# Nanobody replacements against a PadR family regulator

The target is a PadR family transcriptional regulator from Lachnospiraceae.

Target sequence: MELKDKFRKGLMDMLVLKVLSRKDSYAYQIAQTLENVSQNAVTFAVPSMYPLLNRLQRQGFVSSYFLDDPKHRERVYYHIEPAGREQLDLLTEAYSKVKNGVEAILNYSISDMDE

Starting nanobody, numbered sequentially along its chain: DVQLVESGGGLVQAGGSLRLSCAASGFTFSDYPMYWGRQAPGKGREWVSGIDSEGFVPAYASSVKGRFTISRDNAKNTLYLQMNNLKPEDTALYYCVKQDYDEDDEESPDGLYLYWGQGTQVTVSS

Computed backbone of the complex, before any changes:
């Protein structure tokens, strides 16, 4: 497991909900968006995304439907529900607090404390 | 082998009701979200309703919301669609639909595709 994979595992609900908050998407589109926007820092194999999406659906955070697509086979699209938008907000706030704390610790200097 | 067998269609007058069933076999039904689709004569396939693997969160196309109710019984491997206040525009072949996976599918970069049952005809007369 790469180091970046260890860091991202705890964040995937938030990141997937964020992608869906912008646009209804099917699993491959979600994976591509994560990869492109993060410049490959966040990668996720599409078959592994299905259990996550199924869990988000069971929790009422997303719903799914399908569309006819003459260029591609009919696909299941995911849509973020109001409860999912609330969860995204909660996760984003929690992440921001943890991120700021981590940065404070990583930037900590003993010389600053001697003053 | 995956099999989806729909039943319960028929001829009904506008304002009437029908209950469709879909018997599922060949996979672990309770692991999958399920969908109803339909195809009216001369038209493309249309999503009607979907439900999560445990039956907690139904979703509906706007054209049927408030009139149709999707449900599932995982102990019986059966998906249902209760159709009330039927209209002539609801006339279609109704399908039980499941998302499936084929890693060798060249038309889908993720190998995901929709598996459709044989369908059950619903005809709504005015």
């Amino acid at each position: 497991m790469e180091l970046k994979d260890k860091f991202r595992k705890g964040l995937m609900d938030m990141l997937v909900l964020k992608v869906l908050s912008r646009k209804d998407s099917y699993a491959y589109q979600i994976a591509q968006t994560l990869e492109n926007v993060s410049q490959n820092a966040v990668t996720f194999a599409v078959p592994s995304m299905y259990p996550l999406l199924n869990r988000l659906q069971r929790q009422g955070f997303v719903s799914s439907y399908f569309l006819d697509d003459p260029k591609h086979r009919e696909r299941v699209y995911y849509h973020i529900e109001p409860a999912g938008r609330e969860q995204l907000d909660l996760l984003t706030e929690a992440y921001s607090k943890v991120k700021n704390g981590v940065e404070a610790i990583l930037n900590y200097s003993i010389s600053d404390m001697d003053e | 082998d995956v099999q989806l067998v729909e039943s319960g269609g028929g001829l009904v007058q506008a304002g009437g009701s029908l209950r469709l069933s879909c018997a599922a076999s060949g996979f672990t039904f309770s692991d999958y979200p399920m969908y109803w689709g339909r195809q009216a004569p001369g038209k493309g396939r249309e999503w009607v309703s979907g439900i999560d693997s445990e039956g907690f969160v139904p979703a509906y196309a706007s054209s049927v919301k408030g009139r149709f109710t999707i449900s599932r019984d995982n102990a019986k491997n059966t998906l249902y669609l209760q159709m009330n206040n039927l209209k002539p525009e609801d006339t279609a072949l109704y399908y039980c639909v499941k998302q499936d996976y084929d890693e060798d599918d060249e038309e889908s970069p993720d190998g995901l595709y929709l598996y459709w049952g044989q369908g059950t005809q619903v005809t709504v007369s005015s």

Every structure and outcome here is a computed prediction, with no experiment to confirm it.

## Design 1: I51F/F56D

How would you describe the impact of I51F/F56D on binding?

Result: Negative, by prediction. In the starting nanobody, which remains the baseline, CDR2 residues I51 and F56 only graze the target's Q57 and R58, respectively. The variant has no reliable pose, and such light contacts do not explain the decline.

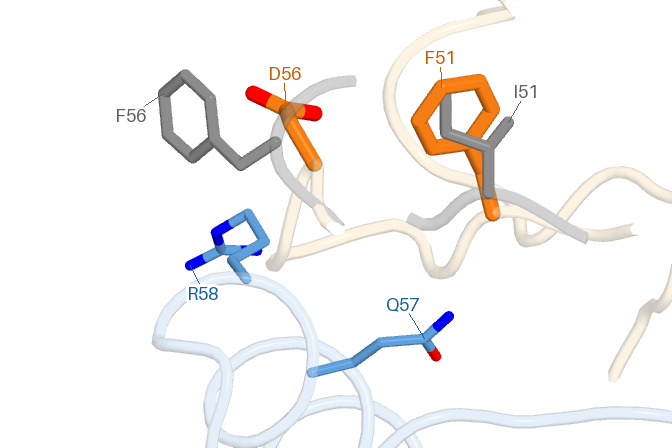
I51F/F56D overlaid on the baseline pose near target Q57 and R58, with old side chains gray, new ones orange and target residues blue. The close-ups each come from a single predicted structure, whose polar contacts are dashed; a bond that most other predictions lack is treated as absent in the text.

## Design 2: Y32F/E54P

Your budget covers only variants that improve binding. Does Y32F/E54P qualify?

Result: It doesn't; predicted binding goes down. Y32 in CDR1 has no lasting target contact, but E54 in CDR2 forms a salt bridge with target R58. Proline cannot supply that charge, which may contribute, although the variant's placement is uncertain.

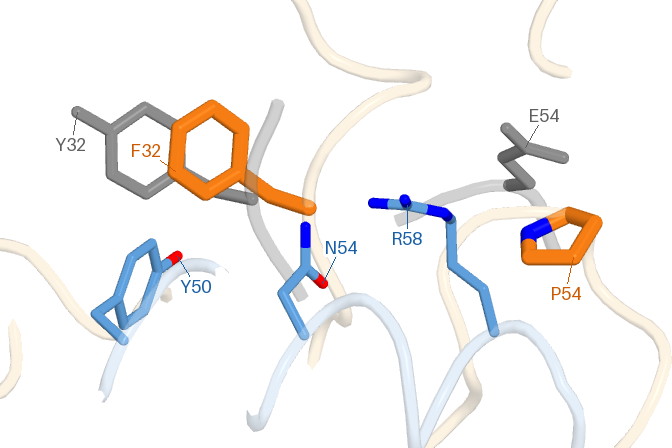
Y32F/E54P with target Y50, N54 and R58.

## Design 3: I51F/F56Y

Is I51F/F56Y a stronger binder than the baseline, or a weaker one?

Result: A weaker one, as modelled, with no dependable pose. Tyrosine keeps an aromatic ring where the binder's F56 brushes target R58. The shared I51F could account for both this decline and that of design 1, but it is never tested alone.

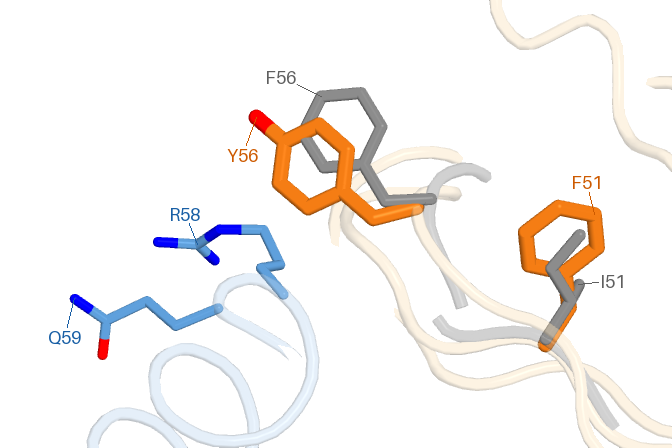
I51F/F56Y overlaid on the baseline pose beside target R58 and Q59.

## Design 4: S53Q/V97W

Which label fits S53Q/V97W: beneficial, detrimental, or neutral?

Result: Detrimental to predicted binding. S53 in CDR2 skims target R58, while V97 in CDR3 rests against target F66. Tryptophan may be too bulky for that hydrophobic contact, though no trustworthy pose shows this.

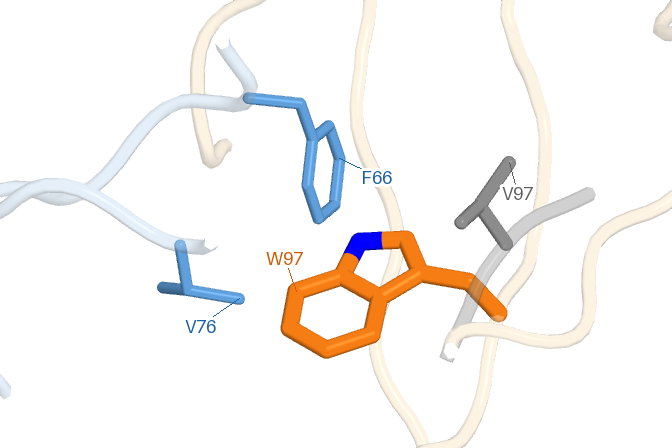
V97W with target F66 and V76.

## Design 5: L112V/L114F

What impact does L112V/L114F have on binding?

Result: Negative, according to the prediction. In CDR3, L112 has no steady partner, whereas L114 lies against target F66 and E74. A rigid ring may fit there less well than leucine, but the variant cannot be placed with confidence.

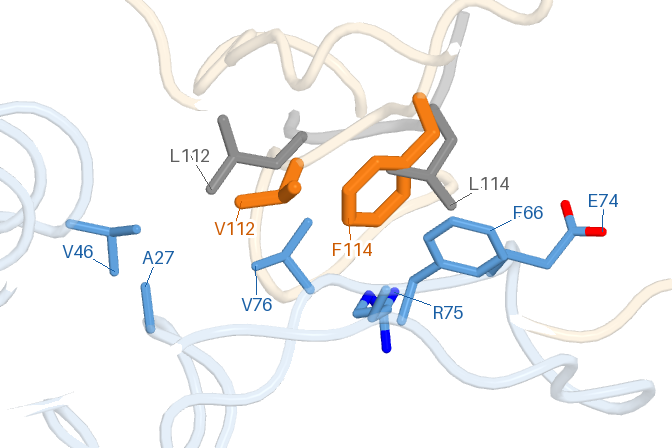
L112V/L114F overlaid on the baseline pose, with target residues including F66, E74 and V76.

## Design 6: S53L/S108D

If you can fund only improved binders, does S53L/S108D qualify?

Result: It qualifies; predicted binding rises sharply, and this becomes the baseline. In CDR2, L53 trades serine's glancing contact with target R58 for packing on target P47 and Y50. In CDR3, position 108 previously lacks a partner. As aspartate it meets target H72, hydrogen-bonds to the backbone of R73 and forms a salt bridge with R75, so an acid appears to suit this basic loop.

The pose also shifts. Framework W47 gains target Q57, S64 and V76, while the binder's Y35 loses its hydrogen bond to target S64. Neither replacement can take sole credit.

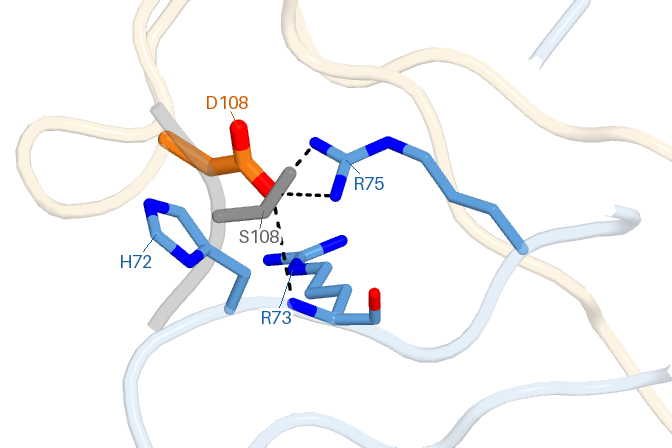
S108D with target H72, R73 and R75, the old binder overlaid on the new pose.

## Design 7: L112Q/L114V

Which better describes L112Q/L114V: stronger than the baseline, or weaker?

Result: A stronger binder, by prediction, and both CDR3 replacements carry forward. In the shifted pose, L112 lies against target Y26 and Y28. Glutamine keeps that packing and adds hydrogen bonds to target Y50 and the backbone of Y28, suggesting that its amide satisfies polar groups leucine cannot.

The smaller V114 gives up target F66, R75 and V76 but retains its packing and backbone hydrogen bond with E74. Nearby, the binder's Q99 and Y101 gain target Y50 and P47, respectively.

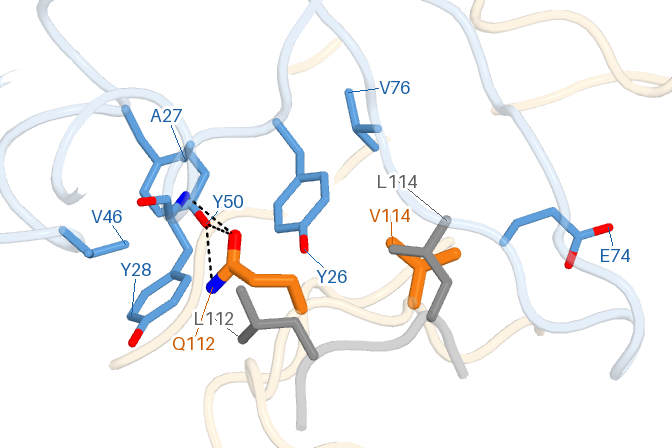
L112Q/L114V with target residues including Y26, Y28, Y50 and E74.

## Design 8: L53G/V97Y

Is L53G/V97Y beneficial, detrimental, or neutral?

Result: Strongly detrimental in the prediction, with no reliable pose. The binder's L53 now only grazes target P47, while V97 still sits against target F66. As with V97W, a large aromatic may crowd this spot, though glycine could also loosen CDR2.

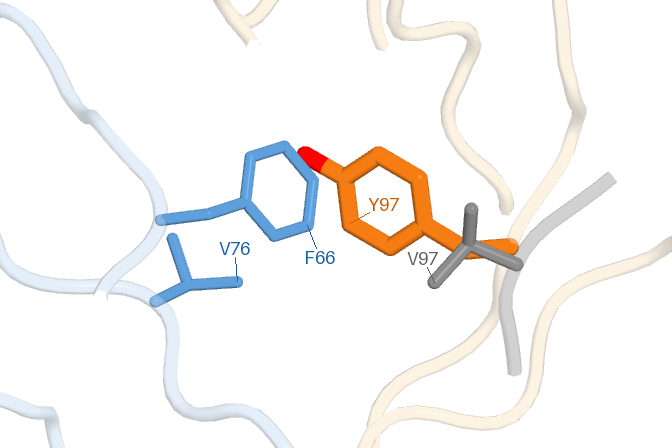
V97Y with target F66 and V76.

## Design 9: V57P/V114A

How would you describe the effect of V57P/V114A on binding?

Result: Very negative, as computed. V57 in CDR2 nestles against target P51, N54 and R55, and its backbone hydrogen-bonds to N54. Proline restricts the backbone and lacks an amide hydrogen, so it may disrupt this arrangement. Alanine at binder position 114 also offers target E74 less surface. Without a dependable pose, both explanations remain inferences.

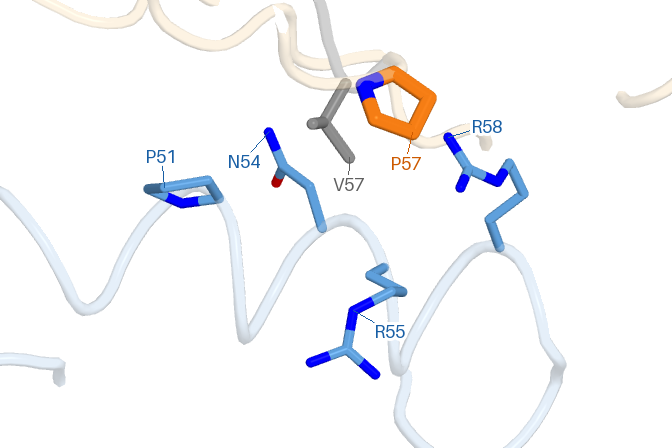
V57P overlaid on the baseline pose near target P51, N54, R55 and R58.

## Design 10: L53I/P58L

Does L53I/P58L qualify for a budget reserved for better binders?

Result: It doesn't; expected binding falls steeply, and no clear pose emerges. These CDR2 residues touch the target only lightly, L53 at P47 and P58 at N54 and R58, so contacts explain little. Proline may instead help shape the binder's backbone beside V57.

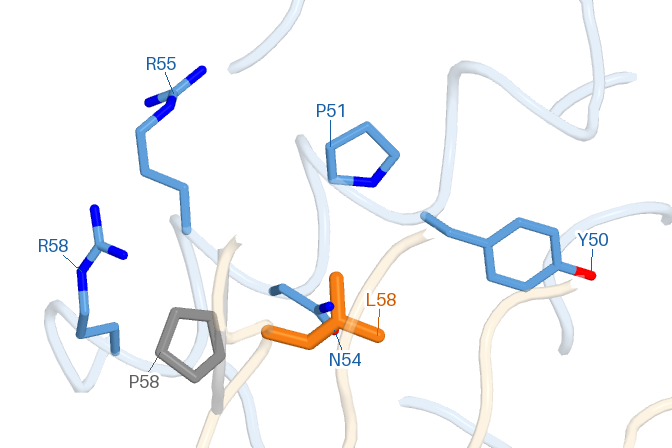
P58L overlaid on the baseline pose, with target residues including N54 and R58.

## Design 11: L53S/D100T

Would you call L53S/D100T stronger or weaker than the baseline?

Result: Stronger, as modelled, making it the new baseline. Position 53 in CDR2 returns to serine and loses its faint contact with target P47. In CDR3, T100 just reaches target Y50, where aspartate has no steady contact. Framework R45 gains target H72, while the binder's Y113 loses a hydrogen bond to target R75. These small changes do not clearly explain the gain; removing a charge from the acidic CDR3 might help it settle.

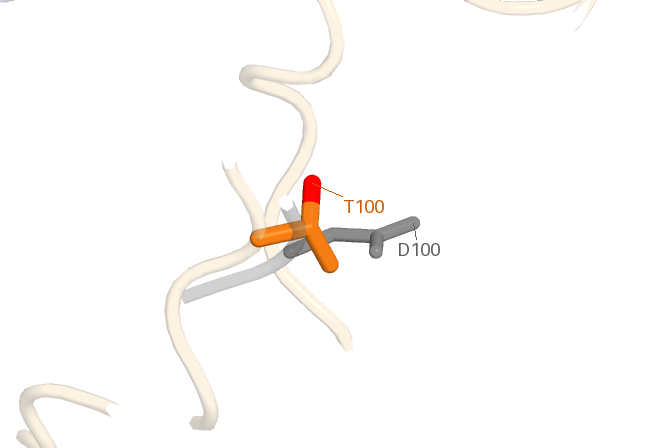
D100T, with no target residue close enough to be drawn.

## Design 12: D52N/P58Y

Which label would you choose for D52N/P58Y: beneficial, detrimental, or neutral?

Result: Highly detrimental to predicted binding. In CDR2, D52 leans on target P51, and P58 skims target N54 and R58. The variant's pose is unresolved. Asparagine preserves size but removes a charge, while losing proline may again disturb the local backbone.

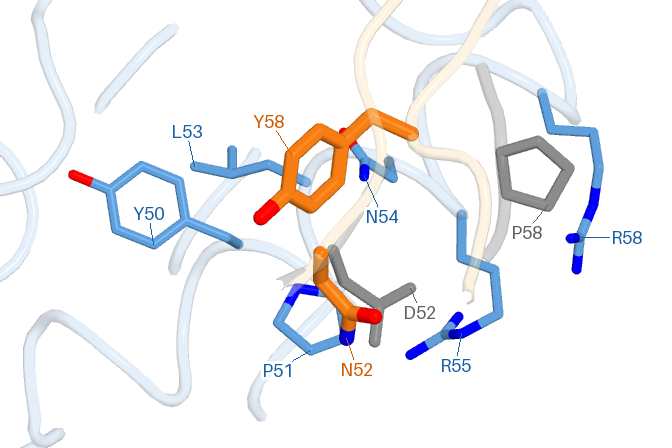
D52N/P58Y overlaid on the baseline pose, with target residues including P51, N54 and R58.

## Design 13: I51G/P58L

What is the likely impact of I51G/P58L on binding?

Result: Strongly negative, by prediction, with no credible placement. The binder's I51, like P58, only brushes target N54, so altered CDR2 structure seems likelier than lost contact. Every design replacing P58 fares much worse, though each carries a second replacement.

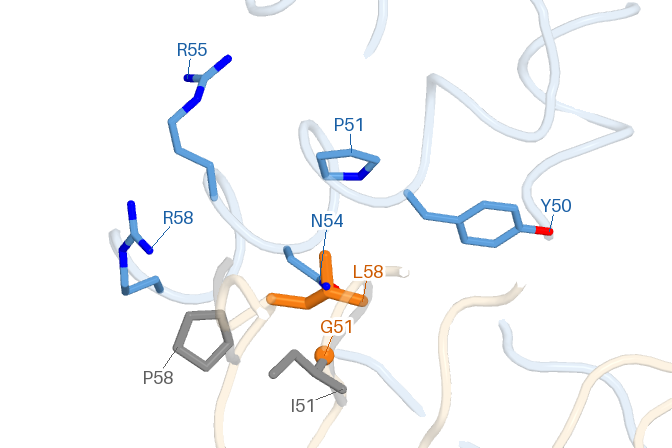
I51G/P58L overlaid on the baseline pose, with target residues including N54, R55 and R58.

## Design 14: D108S/Q112L

You can afford only variants that bind better. Does D108S/Q112L qualify?

Result: It doesn't; computed binding drops sharply. Both CDR3 positions revert to their starting residues. S108 loses the salt bridge to target R75. L112 rests on target Y50 and V76, without glutamine's hydrogen bonds to Y28 and Y50. The pose shifts, and the binder's Y35 regains its original hydrogen bond to target S64. Together, D108 and Q112 appear to hold the favored orientation.

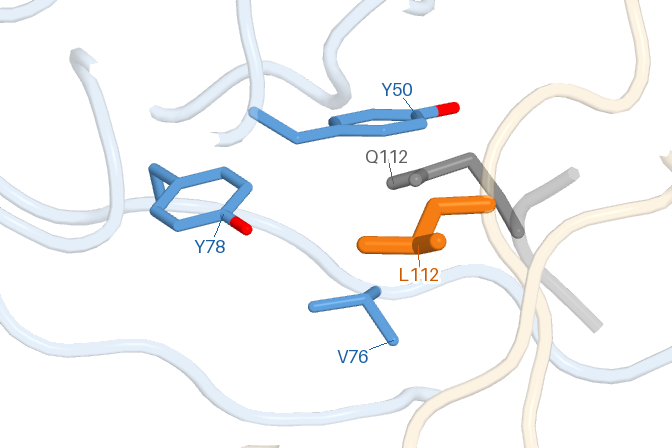
Q112L with target Y50, V76 and Y78, the old binder overlaid on the new pose.

## Design 15: T100F/D108W

Compared with the baseline, is T100F/D108W a stronger binder or a weaker one?

Result: A much weaker one, as predicted. In CDR3, W108 spreads over target H72, R73 and R75 but cannot form aspartate's salt bridge, and F100 loses threonine's slight contact with target Y50. The binder's V57 also loses its hydrogen bond to target N54. Extra packing seems a poor substitute for charge pairing, although F100 may share responsibility.

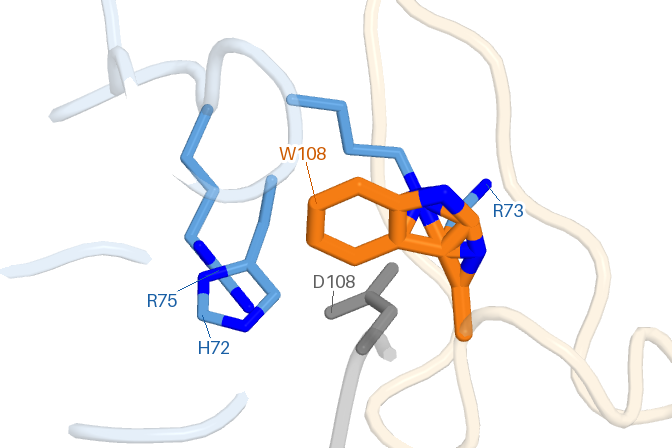
D108W with target H72, R73 and R75.

## Design 16: Y35K/D110G

Would you label Y35K/D110G beneficial, detrimental, or neutral?

Result: Severely detrimental to modelled binding, leaving no reliable pose. Y35 in CDR1 contacts target V76, while D110 in CDR3 lies against target Y26 and Y28 and hydrogen-bonds to Y26. Lysine would put a charge beside a hydrophobic residue, and glycine would remove the hydrogen-bonding side chain. Either could be costly.

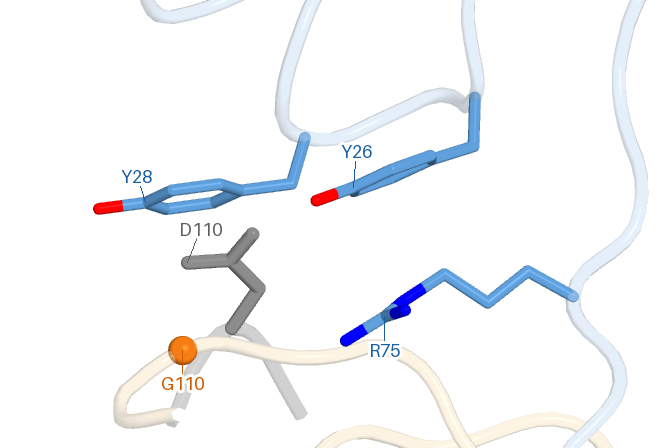
D110G overlaid on the baseline pose near target Y26, Y28 and R75.

## Design 17: P33L/Y113F

How would you rate the impact of P33L/Y113F on binding?

Result: Very negative, according to the prediction. L33 in CDR1 still meets target Y50, and F113 in CDR3 still meets target R73 and R75, so their direct contacts do not explain the drop. Elsewhere, the binder's R45 and D52 lose target H72 and P51, and its Y60 loses a backbone hydrogen bond to target Q57, suggesting a poorer overall fit.

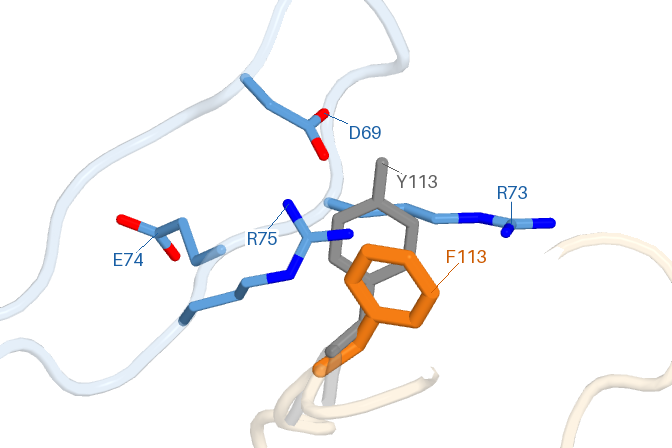
Y113F with target D69, R73, E74 and R75.

## Design 18: P33F/D110V

With money only for improved binding, does P33F/D110V qualify?

Result: It doesn't; predicted binding goes far down. F33 in CDR1 keeps target Y50 and reaches P51 and N54, while the binder's D52 loses target P51, possibly through crowding. V110 in CDR3 touches target Y28 and V46 but forfeits aspartate's hydrogen bond to Y26. The added hydrophobic contact apparently fails to compensate.

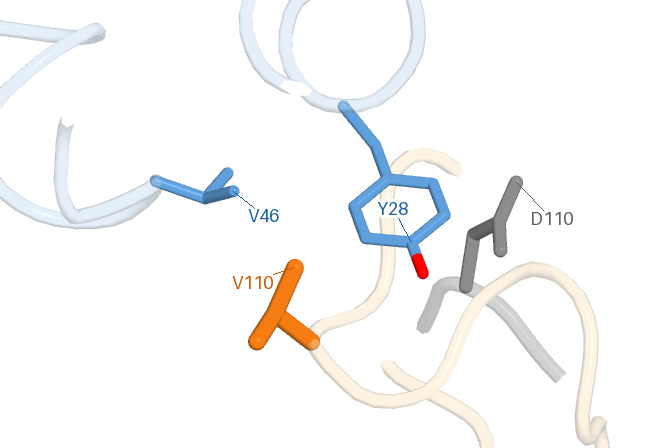
D110V with target Y28 and V46, the old binder overlaid on the new pose.

## What this target wants from a binder

The best overall is design 11, which carries D100T/S108D/L112Q/L114V relative to the start and is predicted to bind far better.

Final sequence: DVQLVESGGGLVQAGGSLRLSCAASGFTFSDYPMYWGRQAPGKGREWVSGIDSEGFVPAYASSVKGRFTISRDNAKNTLYLQMNNLKPEDTALYYCVKQTYDEDDEEDPDGQYVYWGQGTQVTVSS

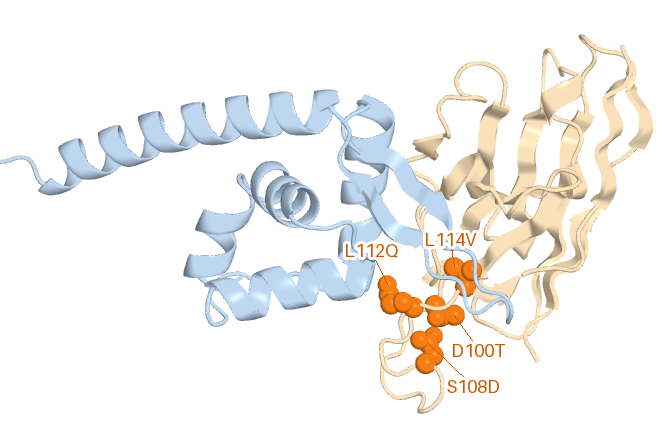
The final complex, with the target pale blue, the binder pale orange and side chains that differ from the start as orange spheres.

The predictions favor a CDR3 with well-placed polar groups: an acid at 108 for target R75, aspartate at 110 for target Y26, and glutamine at 112 for target Y28 and Y50. Alongside them, the binder's Y113 lies against target R73 and R75, and a compact V114 keeps the backbone pairing with target E74. Threonine at binder position 100 belongs to the favored combination, though its role is unclear.

Outside that stretch, the predictions favor keeping the existing packing. The binder's small V97 and aromatic W47 and W116 meet target F66, its Y35 meets target V76, and its V57 sits on the target helix around N54.

The modelled outcomes argue against large aromatics at binder position 97, proline at 57, replacing P33, I51 or P58, and exchanging the polar groups at 108, 110 or 112 for hydrophobic ones. Because all replacements come in pairs, each single-position preference remains an inference.